The target is a 4'-phosphopantetheinyl transferase domain-containing protein from Bacillaceae.

Target sequence: MKVFGLGVDIVDRERVERLTCKGSITCFIEKWLSTDERKYLETTTNKVELFSIIFSIKEAFIKASSGHVKLKDIKKIRVVMSEGAYSVSYDDFLKNKHCWITTNVFPNYTISSVTIVII

Starting antibody Fv, with VH and VL each numbered sequentially: VH: QITLKESGPTLVKPTQTLTLTCTVSGFSLTEYFVHWIRQPPGKALEWLGVIFTSGRAAYNAAFMSRLTITKDNSKNQVVLTMNNMDPVDTATYYCARTEFFNPPFDYWGQGTLVTVSS VL: DIQMTQSPSSLSASVGDRVTITCKASQDIDENLAWYQQKPGKAPKLLIYDASKRYTGVPDRFSGSGYGTDFTFTISSLQPEDIATYFCQQVDDLPWTFGQGTKLEIK

Folding the sequences together gives this model.
């Protein structure tokens, strides 16, 4: 097992809360989140927390990709929750790779780490 | 059915503290943000502040020094406290909600007129 | 703060007329603008958001357009129940600010 890359991202909860005060938040979300992620946000009770988790995972993944995945492609990064854990789906880049994801939620911020390994 | 209702005193003397309660029904304060807005007679609406699902608030800087917004999720109540009231603070006070995705102020309370005079 | 200037301040029209109200922002707010209807003694009701999107249940005679600093609200065929004050709101940045309103009367 060989490490391809590691990324860590911290999302400030106050910054996300203030972002939700913009009337065009829907257009912003359509640009950054997949359809499945938006649907999940619509059904969850803690939307600020879930958005912070998804966004921090996507940014950590971009960092761990070491330049292979760009910010402009952030919507193509699909964060999936299954059996209480988060995973990432991204096109052919991950064919021979696996992502280990750790997310920690604190009162004022969310920290996500993504480790990409070669199988 | 979604409702918001403001309650509290309708007459306040100058220098006193105003306390208003917004009681909500048909939605959870853990899912929606609640704002306070006021409308002085014959004038434009003024945004006062918001309380987020987290329980943290943001305020209009013009009122920040004398304004506090709090909530109790289990009681479905959002409380506005405004210190040192002045006759210029005479207005109809509204609470209104927003959510994470959707348009601003889709539901408003009926409003309550607060008169500040001696 | 972003200042919203609305015109006209009042307006009188006949049933069936096309009514146009404008709103100008002191800085570029993209499409971050809403329109409300307020009847005397009542809370505002949301009509239009994101400059041009009708809120659920709003009749299609109400429409909005604009981007940047200049915005227009239109009632295509005025109805008797449309007597109210109409105002815009910018939601681009805190504090959120409102136009002073246009009082609409029916002849």
């Amino acid at each position: 097992m060989k490490v391809f890359g590691l990324g860590v991202d911290i999302v400030d909860r106050e910054r996300v809360e203030r972002l939700t005060c913009k009337g065009s938040i829907t257009c912003f979300i359509e640009k950054w989140l997949s359809t499945d992620e938006r649907k999940y946000l619509e059904t969850t009770t803690n939307k600020v927390e879930l958005f912070s988790i998804i966004f921090s995972i996507k940014e950590a993944f971009i960092k761990a990709s070491s330049g292979h995945v760009k910010l402009k492609d952030i919507k193509k990064i699909r964060v999936v929750m299954s059996e209480g854990a988060y995973s990432v789906s991204y096109d052919d880049f991950l064919k021979n790779k696996h992502c280990w994801i750790t997310t920690n939620v604190f009162p004022n911020y969310t920290i996500s780490s993504v480790t990409i390994v070669i199988i | 059915q979604i409702t918001l209702k403001e309650s509290g005193p309708t007459l306040v003397k100058p220098t006193q503290t105003l306390t208003l309660t917004c009681t909500v029904s048909g939605f959870s304060l853990t899912e929606y943000f609640v704002h306070w807005i006021r409308q002085p007679p014959g004038k434009a609406l003024e945004w006062l502040g918001v309380i987020f699902t987290s329980g943290r608030a943001a305020y209009n800087a013009a009122f920040m020094s004398r304004l506090t917004i709090t909530k109790d999720n289990s009681k479905n109540q959002v409380v506005l406290t405004m210190n040192n009231m002045d006759p210029v603070d005479t207005a109809t006070y509204y609470c209104a909600r927003t959510e994470f995705f959707n348009p601003p102020f889709d539901y408003w309370g009926q409003g309550t007129l607060v008169t500040v005079s001696s | 703060d972003i200042q919203m200037t609305q015109s006209p301040s009042s307006l009188s029209a006949s049933v069936g007329d096309r009514v146009t109200i404008t709103c100008k922002a002191s800085q570029d707010i993209d499409e971050n603008l809403a329109w409300y209807q307020q009847k005397p003694g009542k809370a505002p009701k949301l009509l239009i958001y994101d400059a041009s999107k009708r809120y659920t249940g709003v009749p299609d005679r109400f429409s909005g357009s604009g981007y940047g600093t200049d915005f227009t609200f239109t009632i295509s065929s005025l109805q008797p129940e449309d007597i109210a004050t109409y105002f815009c709101q910018q939601v681009d940045d805190l504090p959120w600010t409102f136009g002073q309103g246009t009082k609409l009367e029916i002849k």

All structures and binding effects described here are computed predictions, not measurements.

## Step 1: VL W96V

Q: What happens when VL W96V shrinks a tryptophan in CDR-L3?

A: It is predicted to impair binding severely, so the starting design remains the running best. VL Trp96 rests against target Cys21 and hydrogen-bonds to its backbone. With valine, the antibody cannot be placed reliably on the target, perhaps because such a short side chain leaves a gap beside Cys21.

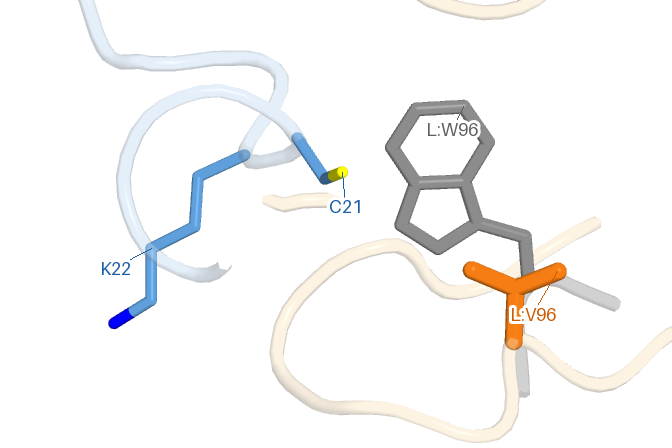
VL W96V beside target Cys21 and Lys22, with the old side chain gray, the new one orange and target residues blue. Each close-up shows one of several predicted models, with close polar atoms joined by dashes; the text counts only contacts that most of the models share.

## Step 2: VH F100V

Q: How does VH F100V, a smaller hydrophobic residue in CDR-H3, fare?

A: Predicted affinity increases, and the substitution is kept. VH Phe100 contacts target Thr20, Ile29, Lys47, Val48 and Phe51. Valine gives up Ile29 and Phe51 but adds a backbone hydrogen bond to Thr20. Although some contacts elsewhere disappear, neighboring VH Phe101 now reaches target Thr20, Ile25 and Phe51, suggesting that valine makes room for that ring.

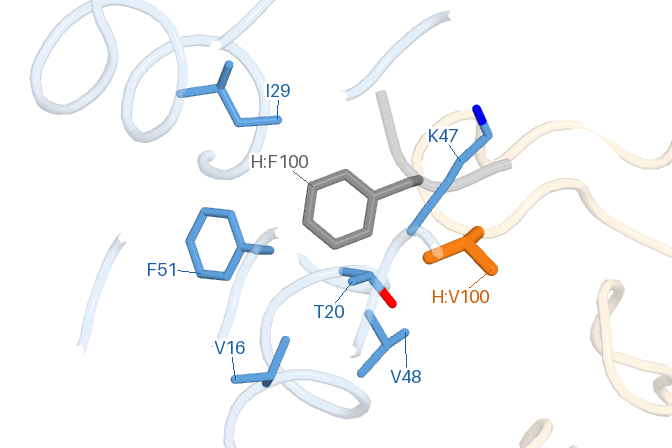
VH F100V among target Thr20, Ile29, Lys47, Val48 and Phe51.

## Step 3: VL N32F

Q: What does an aromatic ring in CDR-L1, VL N32F, do?

A: It is predicted to improve binding and joins the running best. VL Asn32 touches target Gly23, whereas phenylalanine covers Ser24 too. Glycine leaves its backbone accessible, which may suit a flat ring. Elsewhere, VH Pro103 meets target Ile25 and VL Val91 regains a backbone hydrogen bond with Gly23, while VH Ser54 and Val100 lose backbone hydrogen bonds.

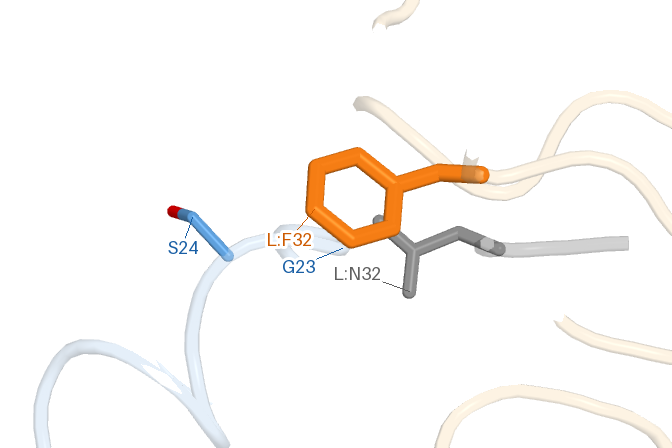
VL N32F next to target Gly23 and Ser24.

## Step 4: VH F33Y/F52W and VL W96F

Q: What if VH F33Y/F52W and VL W96F exchange aromatics across CDR-H1, CDR-H2 and CDR-L3?

A: The combination is predicted to be tolerated, with little net change, and is not kept. VH Tyr33 hydrogen-bonds to target Thr20, which phenylalanine only touched, and VH Trp52 adds target Arg18 to the old Glu17 and Cys21 contacts. VL Phe96 loses the hydrogen bond to Cys21 and only grazes it. Gains and losses may cancel.

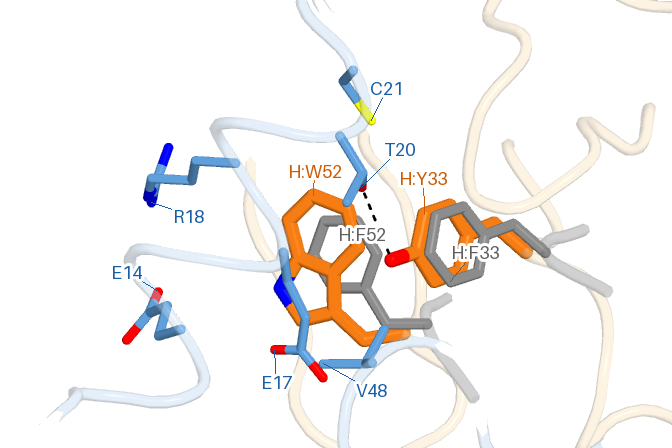
VH F33Y/F52W with target Glu17, Arg18, Thr20 and Cys21.

## Step 5: VH F52N/N102E and VL L94W

Q: How does the design respond to VH F52N/N102E, in CDR-H2 and CDR-H3, plus VL L94W in CDR-L3?

A: Predicted affinity decreases sharply, and the running best stands. Beforehand, VH Phe52 lies against target Glu17 and Cys21, VH Asn102 skims target Thr26, and VL Leu94 touches Cys21. The variant yields no trustworthy complex. Disturbed packing around Cys21 is plausible, but no single substitution can be blamed.

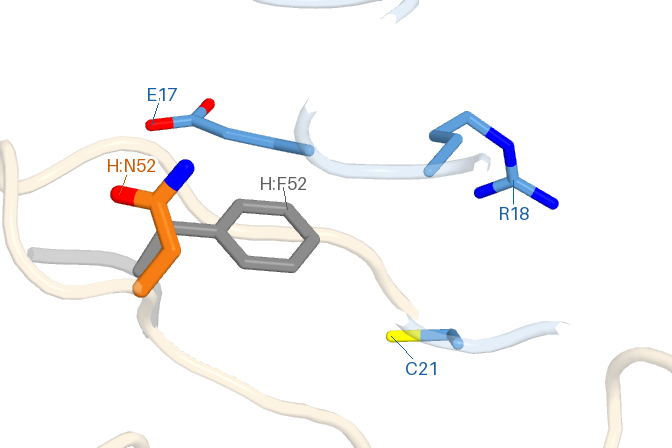
VH F52N, overlaid on the earlier design's pose, near target Glu17, Arg18 and Cys21.

## Step 6: VH T53I

Q: What is the effect of VH T53I, which makes a CDR-H2 position nonpolar?

A: It is predicted to be highly damaging and is dropped. VH Thr53 only brushes target Arg13 and Val48, and isoleucine is similarly marginal against Glu17 and Val48. VH Phe33 loses target Thr20, while VH Phe52 and Ser54 gain contacts. These shifts do not explain so large a loss.

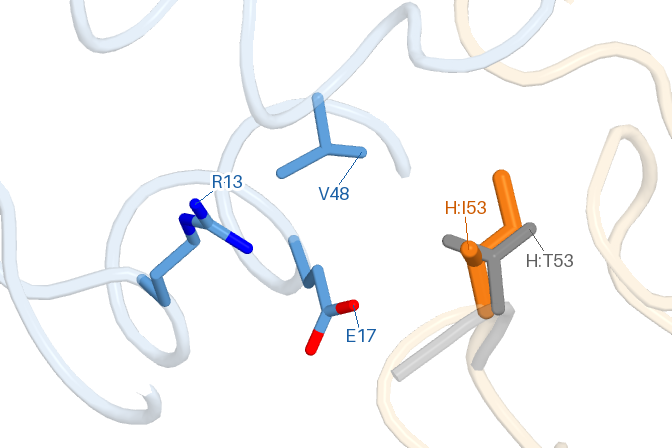
VH T53I near target Arg13, Glu17 and Val48.

## Step 7: VH T30Q/S54N and VL D93W

Q: What follows from larger side chains in CDR-H1, CDR-H2 and CDR-L3, through VH T30Q/S54N and VL D93W?

A: Together they are predicted to impair binding greatly, so none is kept. VH position 30 still hardly reaches target Thr45, and VH Asn54 retains serine's hydrogen bond to target Glu17 while adding contact with Arg13. VL Trp93 replaces a salt bridge to target Lys22 with simple packing. Losing that charge pair is a possible cause, though it is not tested alone.

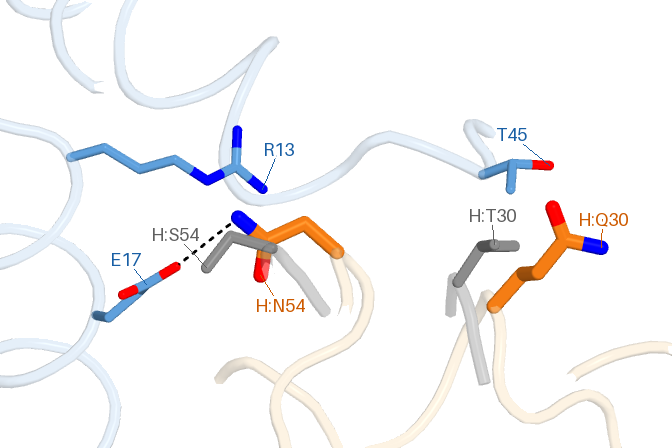
VH T30Q/S54N with target Arg13, Glu17 and Thr45.

## Step 8: VL F32L

Q: How does leucine compare with the CDR-L1 ring in VL F32L?

A: Predicted affinity decreases, so VL Phe32 stays. Like the original asparagine, leucine touches target Gly23 but misses Ser24. The ring's breadth therefore seems to matter more than hydrophobicity alone.

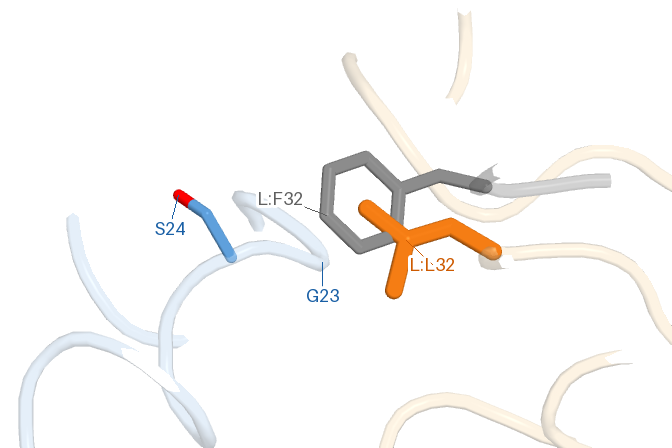
VL F32L beside target Gly23 and Ser24.

## Step 9: VH R56G and VL V91Q/D92S

Q: What about VH R56G in CDR-H2 together with VL V91Q/D92S in CDR-L3?

A: This set is predicted to be damaging and is left behind. Both VL positions keep their hydrogen bonds with target Gly23, which run backbone to backbone. VH Gly56, however, loses arginine's packing and salt bridge with target Glu14, and VH Phe33 slips off target Thr20. The missing arginine is a likely contributor, though its effect is not isolated.

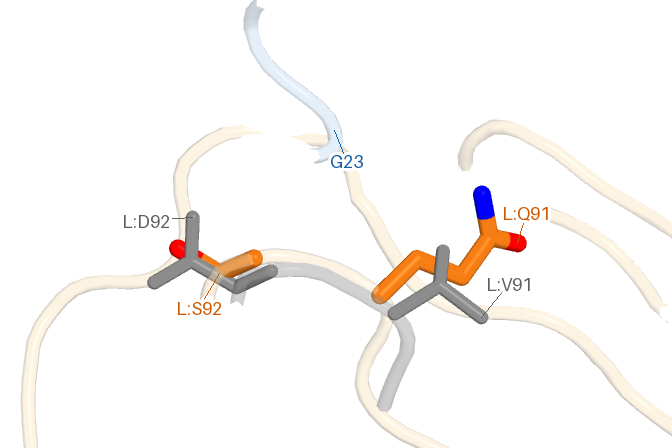
VL V91Q/D92S alongside target Gly23.

## Step 10: VH E31T/F101D and VL D93I

Q: What happens when VH E31T/F101D and VL D93I remove acids from CDR-H1 and CDR-L3 and add one to CDR-H3?

A: Predicted affinity decreases steeply, leaving the running best unchanged. No dependable binding arrangement emerges. VH Phe101 had been nestled among target Thr20, Ile25, Ile29, Leu41, Lys47 and Phe51, a largely hydrophobic site where burying aspartate would probably be costly. Replacing VH Glu31, which touches target Thr45, and VL Asp93, which pairs with target Lys22, may also contribute.

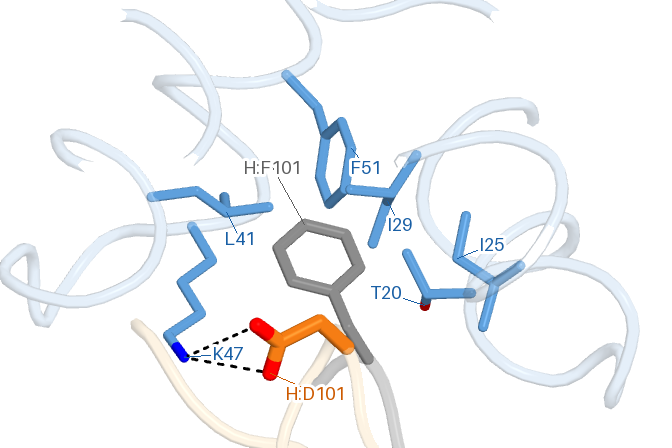
VH F101D among target Ile25, Ile29, Leu41 and Phe51.

## Step 11: VH E31Q/F33Q and VL W96Y

Q: How do VH E31Q/F33Q in CDR-H1 and VL W96Y in CDR-L3 perform together?

A: They are predicted to be advantageous, and all enter the running best. VH Gln31 keeps the contact with target Thr45, while VH Gln33 trades packing for a hydrogen bond to target Thr20. VL Tyr96, aromatic and a hydrogen-bond donor like tryptophan, preserves the packing and backbone bond with target Cys21.

VH Phe101 also reaches target Val16 and Val48, and VH Pro103 picks up Cys21 as VH Phe52 lets it go. The gain may reflect both polar pairing and repacking, and it belongs to the set as a whole.

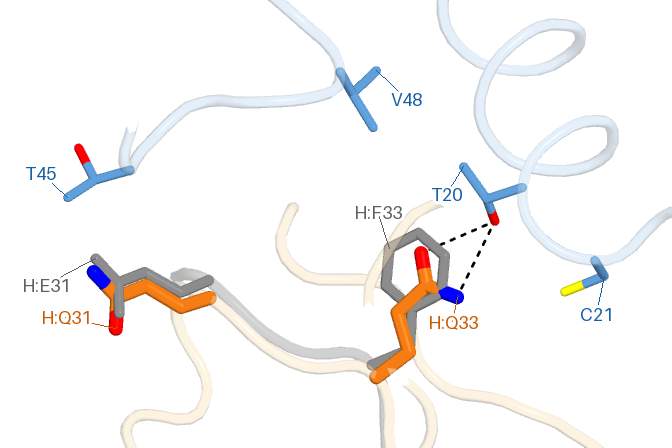
VH E31Q/F33Q with target Thr20, Cys21, Thr45 and Val48.

## Step 12: VH A58L

Q: What does extra bulk in CDR-H2, VH A58L, change?

A: Predicted affinity is about the same, so alanine stays. Either residue only skirts target Arg18, suggesting a peripheral position with room to spare. VH Phe52 regains target Cys21, while VH Arg56 gains a salt bridge with target Glu14 and loses its hydrogen bond to Asn108.

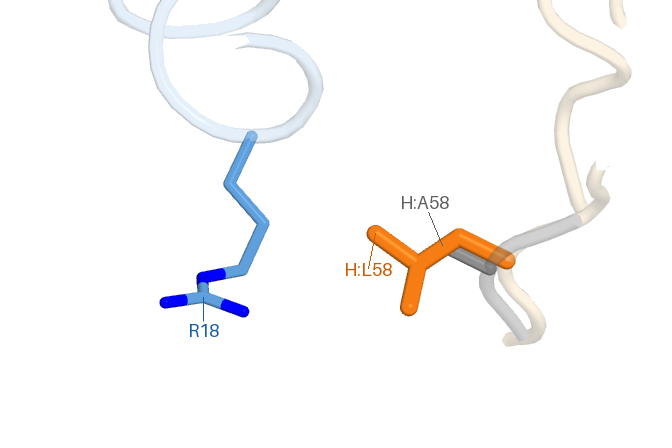
VH A58L near target Arg18.

## Step 13: VL L94F

Q: How does a ring in CDR-L3, VL L94F, affect the design?

A: It is predicted to impair binding, and leucine is retained. Both side chains lie against target Cys21, so the ring finds no new partner. VH Phe52 gains target Arg18, but VH Phe101 loses target Val16. The added bulk may shift the fit, although the contacts offer only a weak explanation.

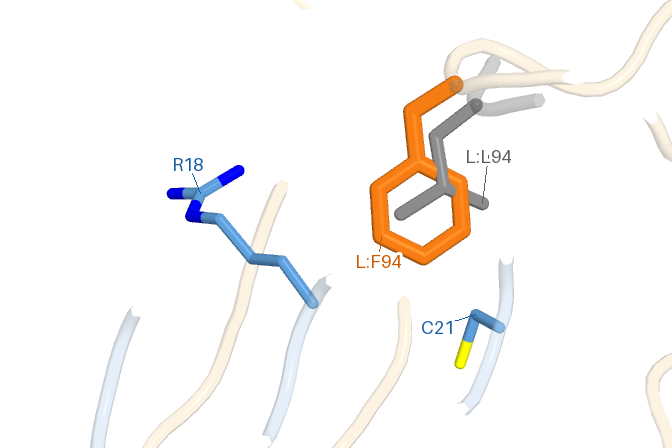
VL L94F beside target Arg18 and Cys21.

## Step 14: VH F52N/V100E and VL D92W

Q: What results from VH F52N/V100E, in CDR-H2 and CDR-H3, with VL D92W in CDR-L3?

A: The set is predicted to be severely damaging and is discarded. In the running best, VH Phe52 touches target Glu17, VH Val100 sits against target Thr20 and Lys47, and the VL Asp92 backbone bonds to target Gly23. The variant has no convincing placement. A charge beside the hydrophobic site could be responsible, as could VH F52N, shared with step 5, but the effects cannot be separated.

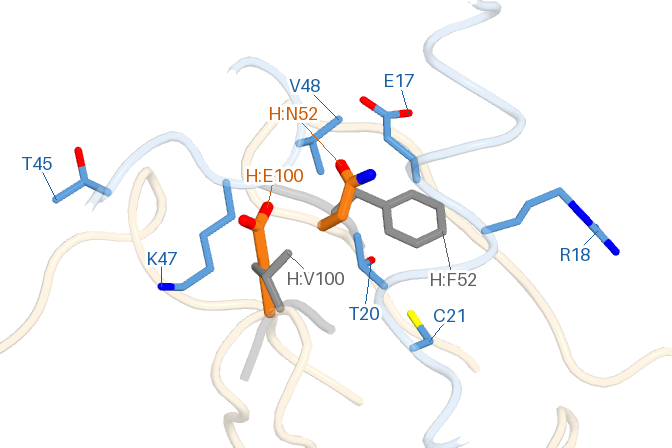
VH F52N/V100E with target Glu17, Thr20, Cys21 and Lys47.

## The overall best design

The best variant carries VH E31Q/F33Q/F100V and VL N32F/W96Y. It is predicted to bind far better than the start, with a confidently modelled interface.

Final sequence: VH: QITLKESGPTLVKPTQTLTLTCTVSGFSLTQYQVHWIRQPPGKALEWLGVIFTSGRAAYNAAFMSRLTITKDNSKNQVVLTMNNMDPVDTATYYCARTEVFNPPFDYWGQGTLVTVSS VL: DIQMTQSPSSLSASVGDRVTITCKASQDIDEFLAWYQQKPGKAPKLLIYDASKRYTGVPDRFSGSGYGTDFTFTISSLQPEDIATYFCQQVDDLPYTFGQGTKLEIK

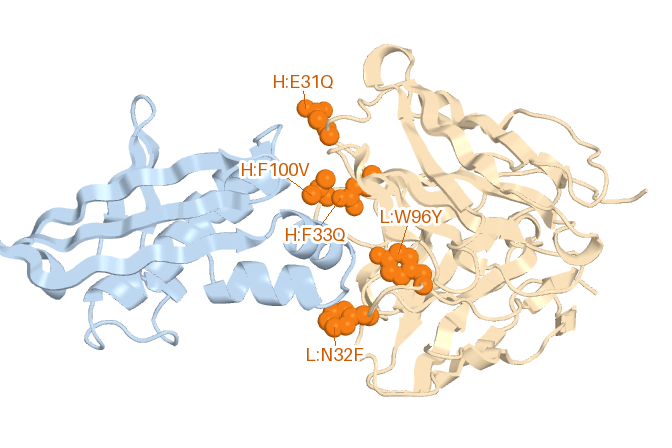
The final complex, with the target pale blue, the binder pale orange and side chains that differ from the start as orange spheres.

## What this target wants

The predictions favor a hydrophobic anchor, VH Phe101, among target Ile25, Ile29, Leu41 and Phe51, with a compact valine beside it at VH 100. They also favor a flat ring at VL 32 over target Gly23 and Ser24. Against target Cys21, they prefer leucine at VL 94 and an aromatic at VL 96, where the best design has a hydrogen-bonding tyrosine.

Polar partners complete the modelled interface: VH Gln33 with target Thr20, VH Ser54 and Arg56 with target Glu17, VL Asp93 with target Lys22, and the VL 91 and 92 backbone with target Gly23.

Single substitutions argue against valine at VL 96, leucine at VL 32, phenylalanine at VL 94 and isoleucine at VH 53. With less certainty, the combined substitutions suggest avoiding acids at VH 100 and 101, asparagine in place of the VH 52 ring, and loss of the charges at VH 56 and VL 93.